The target is a DUF1878 domain-containing protein from Bacillaceae.

Target sequence: MENKGYDTEMLAFHVRLLSQMSRADHYPFMKMILEKGLKEEEYQEVLFLLHTLHNKYEDQKEEGLLDYTSLLIHFAGMLNMKLHPDDTIEALRKEGMYVELMEEFKQIIIKDRYVETRFPVKAR

Starting nanobody, numbered sequentially along the chain: DVQLVESGGGLVQPGGSLRLSCAASESIASINALAWYRQGPGEQRELVAVISNFDVTAYADSVKGRFTISRDNAKNMVYLLMSNLRPEDTAVYYCNRNESGPWGQGTQVTVSS

Predicted structure:
């Protein structure tokens, strides 16, 4: 049976063309989804995770909590393995998605890296 | 700030169906994700369903196969079609977006025999 669909290289080229035409610089998170090759089911799981964390953040904020480290741990632990937490946080911030929560995550990460560079954990 | 107004709630018997509507004050075409949440008596608000601006949907396990979220950008509407309703679906239902902003008053769904 002859292959009548796109081959992998042609699909990759067409994705690059569409990304360039579609103002992909305004959608850095969706660009990451495309570039890292997330399947639709995987994107569904990420979307649900983000909205779940957003809802928890809104509740914790209403309760007056100021430390959102537990949400960051949840995010990093549950985030699809194809996505890096730091890169994903930055992409979401730039795309204007979950901005308040992503800013909180960024601040926690910055503080952790500051502590790590001054008091480094012994390497294995 | 986008204002979102929920409607379509009511009293329904178990096994029944109901369609909730969420009217937006501004265009929803550029909103990256919209969702339905619910809060039962004495419970915390929980995510029910989410739809992205690419029409990708995701659902809480408790409603998969029974609820369908959709959006109509031309009408600035988000919908939640609820089927095979159960008493545990009784809650105030809210829609909101993927950013901090005001919650609407919600719409009450009551499922009782």
């Amino acid at each position: 049976m002859e292959n009548k669909g796109y081959d992998t290289e042609m699909l990759a080229f067409h994705v690059r063309l569409l990304s360039q035409m579609s103002r992909a610089d305004h959608y850095p998170f969706m660009k990451m989804i495309l570039e890292k090759g997330l399947k639709e089911e995987e994107y569904q799981e990420v979307l649900f995770l983000l909205h779940t964390l957003h809802n928890k953040y809104e509740d914790q904020k209403e309760e007056g909590l100021l430390d959102y480290t537990s949400l960051l741990i949840h995010f990093a632990g549950m985030l699809n393995m194809k996505l890096h937490p730091d890169d994903t946080i930055e992409a979401l911030r730039k795309e204007g998605m979950y901005v308040e929560l992503m800013e909180e995550f960024k601040q926690i990460i910055i503080k952790d890296r500051y502590v790590e560079t001054r008091f480094p954990v012994k390497a294995r | 700030d986008v204002q979102l107004v929920e409607s379509g709630g009511g009293l329904v018997q178990p096994g029944g169906s109901l369609r909730l509507s969420c009217a937006a004050s501004e265009s929803i075409a550029s909103i990256n994700a919209l969702a339905w949440y619910r809060q039962g008596p004495g419970e915390q608000r929980e995510l029910v369903a989410v739809i992205s601006n690419f029409d990708v949907t995701a659902y809480a396990d408790s409603v998969k196969g029974r609820f369908t979220i959709s959006r109509d950008n031309a009408k600035n509407m988000v919908y939640l079609l609820m089927s095979n309703l159960r008493p545990e679906d009784t809650a105030v239902y809210y829609c909101n977006r993927n950013e901090s902003g005001p919650w609407g008053q919600g719409t009450q769904v009551t499922v009782s025999s």

All structures and outcomes here came from computer prediction, and none was measured in a laboratory.

## Round 1: Val56→Ile

The binder's Val56, in CDR2, rested against target Tyr43 and Gln44. Replacing it with isoleucine sharply reduced predicted binding, and the starting design remained the reference. The variant had no reliable pose, suggesting little room here for even one extra carbon.

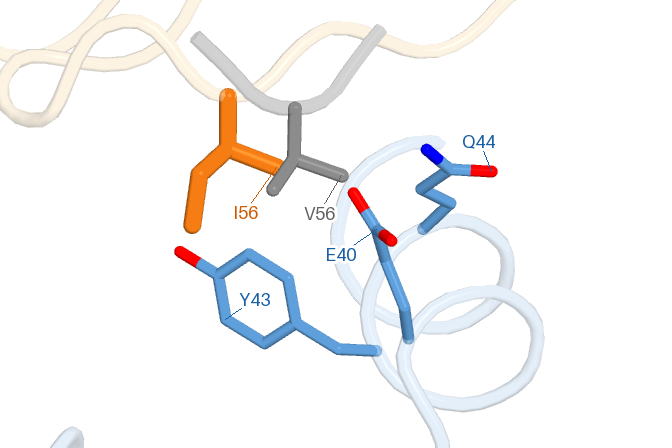
Val56→Ile near target Tyr43 and Gln44, with the old side chain gray, the new one orange and target residues blue. Only one of the repeated predictions is pictured each time, with dashes for its possible hydrogen bonds; the text counts only contacts that most of the models share.

## Round 2: Asn98→Asp

In CDR3, Asn98 lay against target Tyr98, and their backbones shared a hydrogen bond. With aspartate, the modelled interface deteriorated badly, and the change was dropped. No dependable pose emerged. Since the two side chains are similar in shape, the added negative charge may have been responsible.

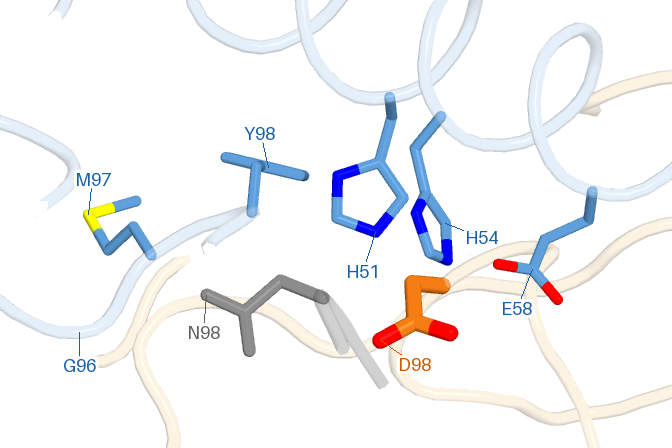
Asn98→Asp near target Gly96, Met97 and Tyr98.

## Round 3: Asn32→Lys

Asn32, in CDR1, hydrogen-bonded to the backbone of target Glu95 and leaned on Met97. Lysine gave higher predicted affinity, and this design became the reference. It kept both contacts, while the binder's Tyr37 gained packing and a hydrogen bond with target His51. A positive charge may suit the neighborhood of Glu95, although no salt bridge appeared.

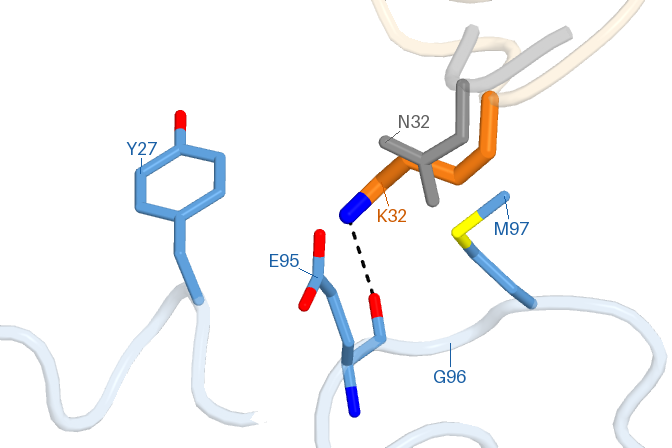
Asn32→Lys beside target Glu95 and Met97.

## Round 4: Val50→Ala

Val50, in CDR2, nestled against target Leu47, Phe48 and His51. Trimming it to alanine was predicted to be very harmful and was not kept. The variant could not be placed with confidence, probably because a lone methyl group left this largely hydrophobic patch underfilled.

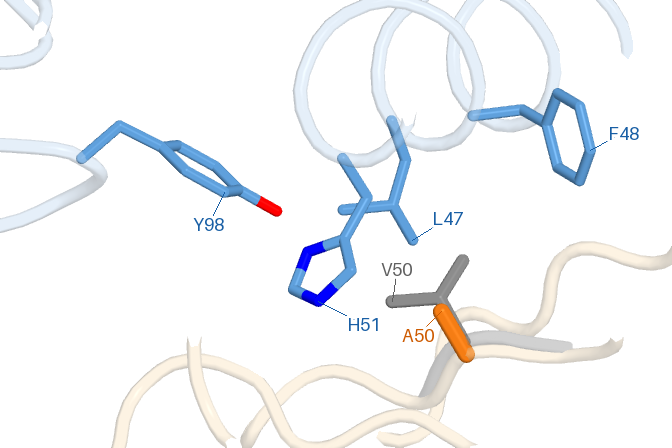
Val50→Ala facing target Leu47, Phe48 and His51.

## Round 5: Ser100→Ala

The binder's Ser100, in CDR3, formed hydrogen bonds with target Glu58, Lys61 and Glu100. Predicted binding fell with alanine, so serine stayed. Alanine only grazed those residues and His54. Removing the hydroxyl likely deprived this charged cluster of a polar partner.

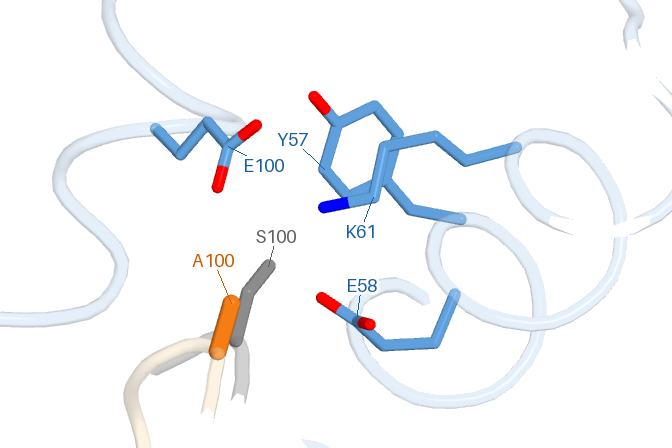
Ser100→Ala among target Glu58, Lys61 and Glu100.

## Round 6: Ala35→Arg

Ala35, in CDR1, sat against target His51. Arginine made predicted affinity much lower, and the reference stood. No credible pose was found, plausibly because a long, charged side chain could not fit where a methyl group already reached the target.

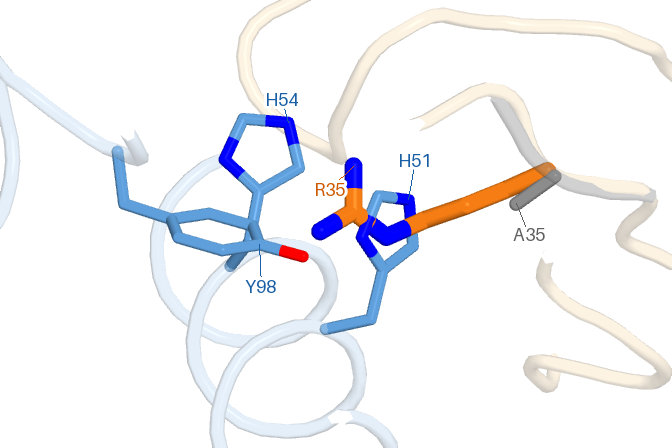
Ala35→Arg near target His51, His54 and Tyr98.

## Round 7: Arg97→Gly

Arg97, in CDR3, used its backbone to hydrogen-bond with target His54. The change to glycine was predicted to be harmless, but offered no clear gain and was not adopted. Glycine merely brushed target His51 and His54, while the binder's Val56 gained contact with target Gln44. The arginine side chain apparently contributed little.

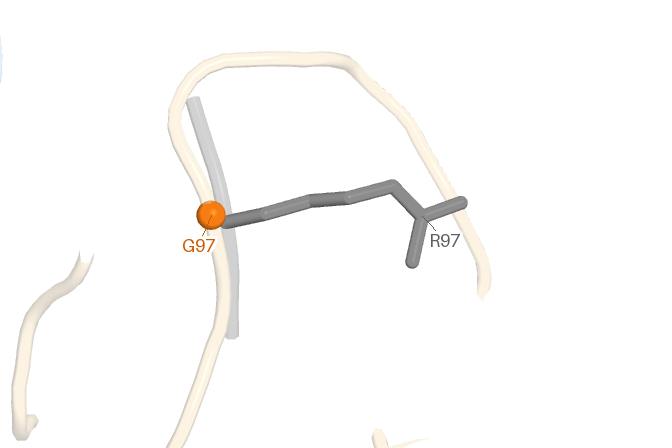
Arg97→Gly, with no target residue close enough to be drawn.

## Round 8: Asn98→Asp

In the reference carrying Lys32, the binder's Asn98 still touched target Tyr98 but lacked the backbone hydrogen bond. Aspartate now improved the modelled interface greatly and was carried forward.

Asp98 kept that packing. The binder's Asn96 gained hydrogen bonds to target His51 and Asn55, while its Tyr37 lost contact with both, and its Glu99 came close to the like-charged target Glu100. Only Lys32 distinguished this variant from that of round 2, so its positive charge may have offset the new acid. The contacts alone did not explain the reversal.

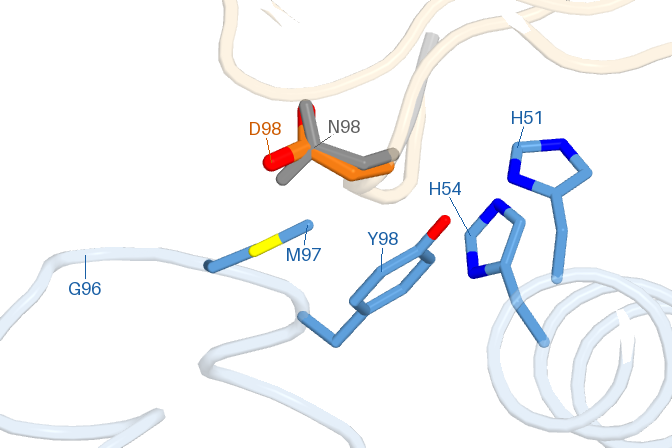
Asn98→Asp near target His51, His54 and Tyr98.

## Round 9: Val56→Phe

The binder's Val56 now rested on target Tyr43 alone. Phenylalanine was predicted to be severely harmful, and valine was retained. As with isoleucine, no trustworthy pose resulted, reinforcing the inference that larger side chains crowd this spot.

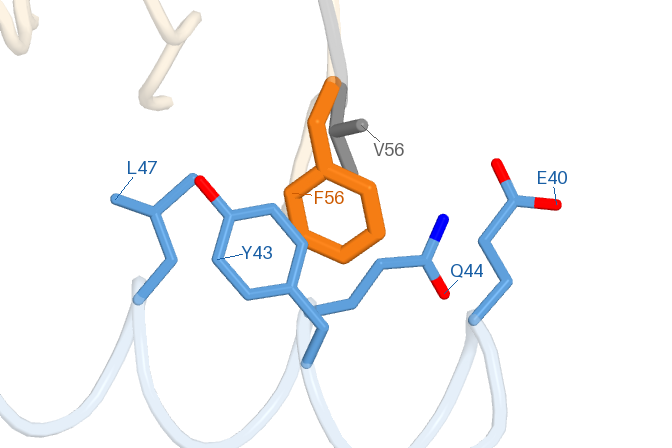
Val56→Phe near target Tyr43, Gln44 and Leu47.

## Round 10: Phe54→His

Phe54, in CDR2, lay against target Tyr27 and Met30. Predicted binding dropped steeply with histidine, which was discarded. The variant's placement was uncertain. A smaller, more polar ring was probably a poor match for these aromatic and hydrophobic partners.

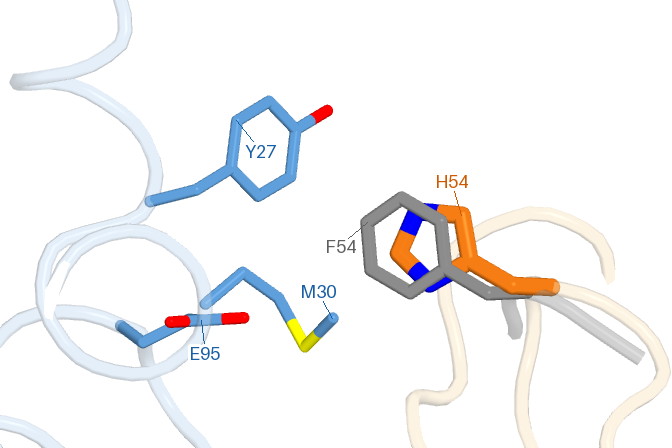
Phe54→His beside target Tyr27 and Met30.

## Round 11: Asp98→Gly

The binder's Asp98 was in contact with target Tyr98. With glycine there, predicted affinity was far lower, and aspartate stayed. No reliable pose remained. Losing the side chain may have removed useful packing and made CDR3 too flexible.

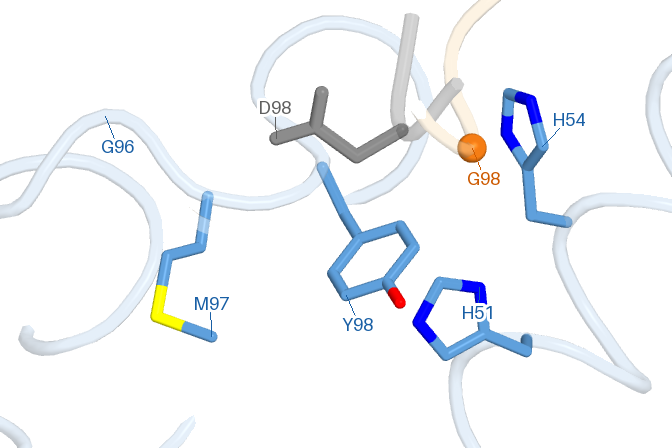
Asp98→Gly near target Met97 and Tyr98.

## Round 12: Phe54→Gly

This change removed the binder's ring that covered target Tyr27 and Met30. The modelled interface deteriorated drastically, so the reference was unaltered. The variant found no convincing pose, presumably because glycine offered nothing to replace the hydrophobic contact.

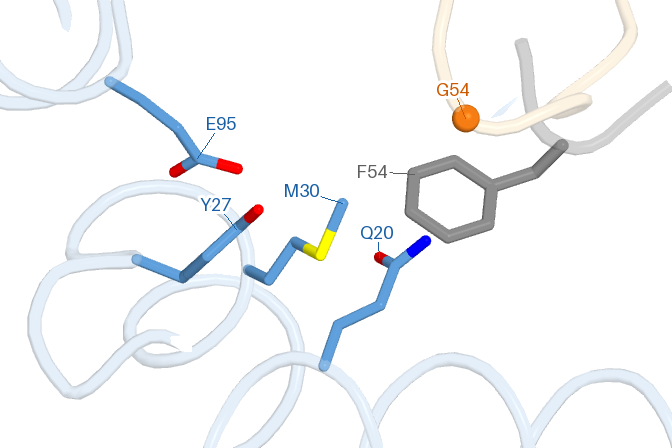
Phe54→Gly near target Tyr27 and Met30.

## Round 13: Asn96→Thr

Asn96, in CDR3, hydrogen-bonded to target His51 and Asn55 and also pressed against His51. Threonine left predicted binding essentially unchanged and was not taken forward.

Thr96 kept only the hydrogen bond to His51. The binder's Tyr37 gained packing on target Asn55 and Asp59, plus a hydrogen bond to Asp59. Its Glu99 lost contact with target Tyr98 and a hydrogen bond to the Val99 backbone. These gains and losses may have cancelled out.

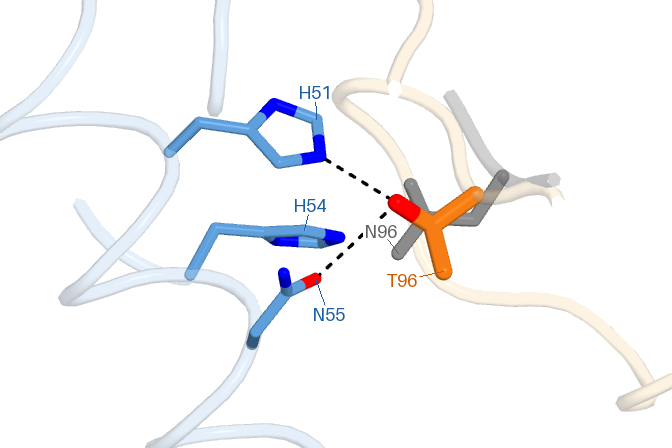
Asn96→Thr near target His51 and Asn55.

## Round 14: Phe54→Leu

Leucine offered a nonaromatic but still hydrophobic replacement for the binder's ring on target Tyr27 and Met30. Predicted affinity was much lower, and phenylalanine remained.

Leu54 reached Met30 but not Tyr27. The binder's Asn96 also lost its hydrogen bonds to target His51 and Asn55, as its Tyr37 returned to both. Taken with histidine and glycine, this suggested that the site needs a large, nonpolar ring.

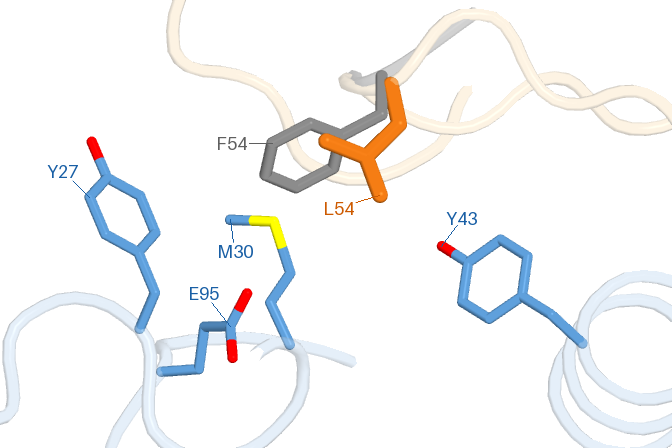
Phe54→Leu beside target Tyr27 and Met30.

## Round 15: Ser52→Asp

Ser52, in CDR2, hydrogen-bonded to target Tyr43 and touched target Leu47. The modelled interface improved with aspartate, making this the new reference. Asp52 preserved both contacts and added packing on Tyr43, while the binder's Asp98 gained a hydrogen bond to the backbone of target Tyr98. The larger carboxylate may fill the space better and accept a stronger hydrogen bond from the tyrosine.

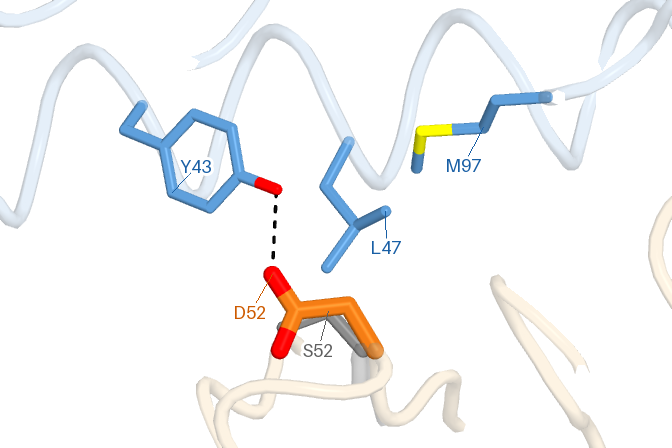
Ser52→Asp beside target Tyr43 and Leu47.

## Round 16: Val50→His

The binder's Val50 still sat against target Leu47, Phe48 and His51. Histidine greatly reduced predicted binding and was rejected. Its pose could not be established with confidence. Alongside the alanine result, this implied that the patch prefers a medium-sized, nonpolar side chain.

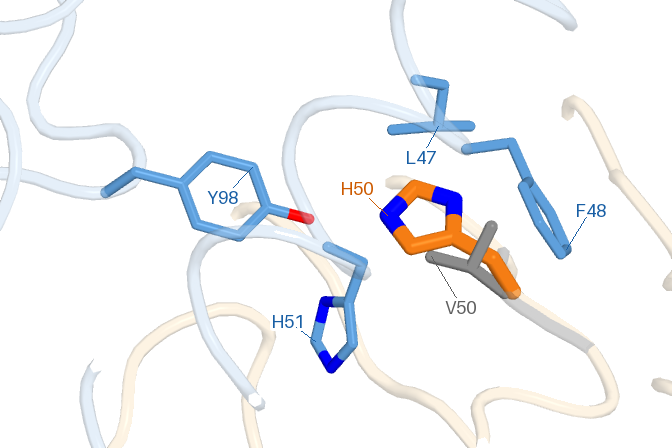
Val50→His facing target Leu47, Phe48 and His51.

## The final design and what the target favors

The best design combined Asn32→Lys, Asn98→Asp and Ser52→Asp. Its interface was confidently modelled, and its predicted binding was far better than at the start.

Final sequence: DVQLVESGGGLVQPGGSLRLSCAASESIASIKALAWYRQGPGEQRELVAVIDNFDVTAYADSVKGRFTISRDNAKNMVYLLMSNLRPEDTAVYYCNRDESGPWGQGTQVTVSS

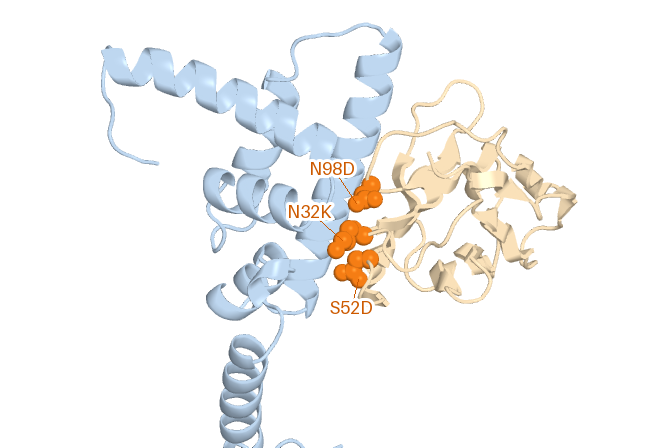
The whole final complex, with the target pale blue, the binder pale orange and the side chains that differ from the start as orange spheres.

The predictions favor closely fitted nonpolar side chains on the binder: Phe54 against target Tyr27 and Met30, Val56 against Tyr43, Val50 against Leu47, Phe48 and His51, and a small Ala35 against His51.

Around these, they favor specific polar partners: the binder's Asp52 for target Tyr43, Ser100 for Glu58, Lys61 and Glu100, and Lys32 near Glu95. Asp98 suited target Tyr98 only with Lys32 present, so a change can be worth retesting in a new background. Binder positions 96 and 97 appeared more forgiving, tolerating threonine and glycine respectively.

The models argue against adding bulk at binder positions 35 and 56, shrinking position 50 or making it bulky and polar, replacing the phenyl ring at 54, and removing the side chain at 98 or the hydroxyl at 100.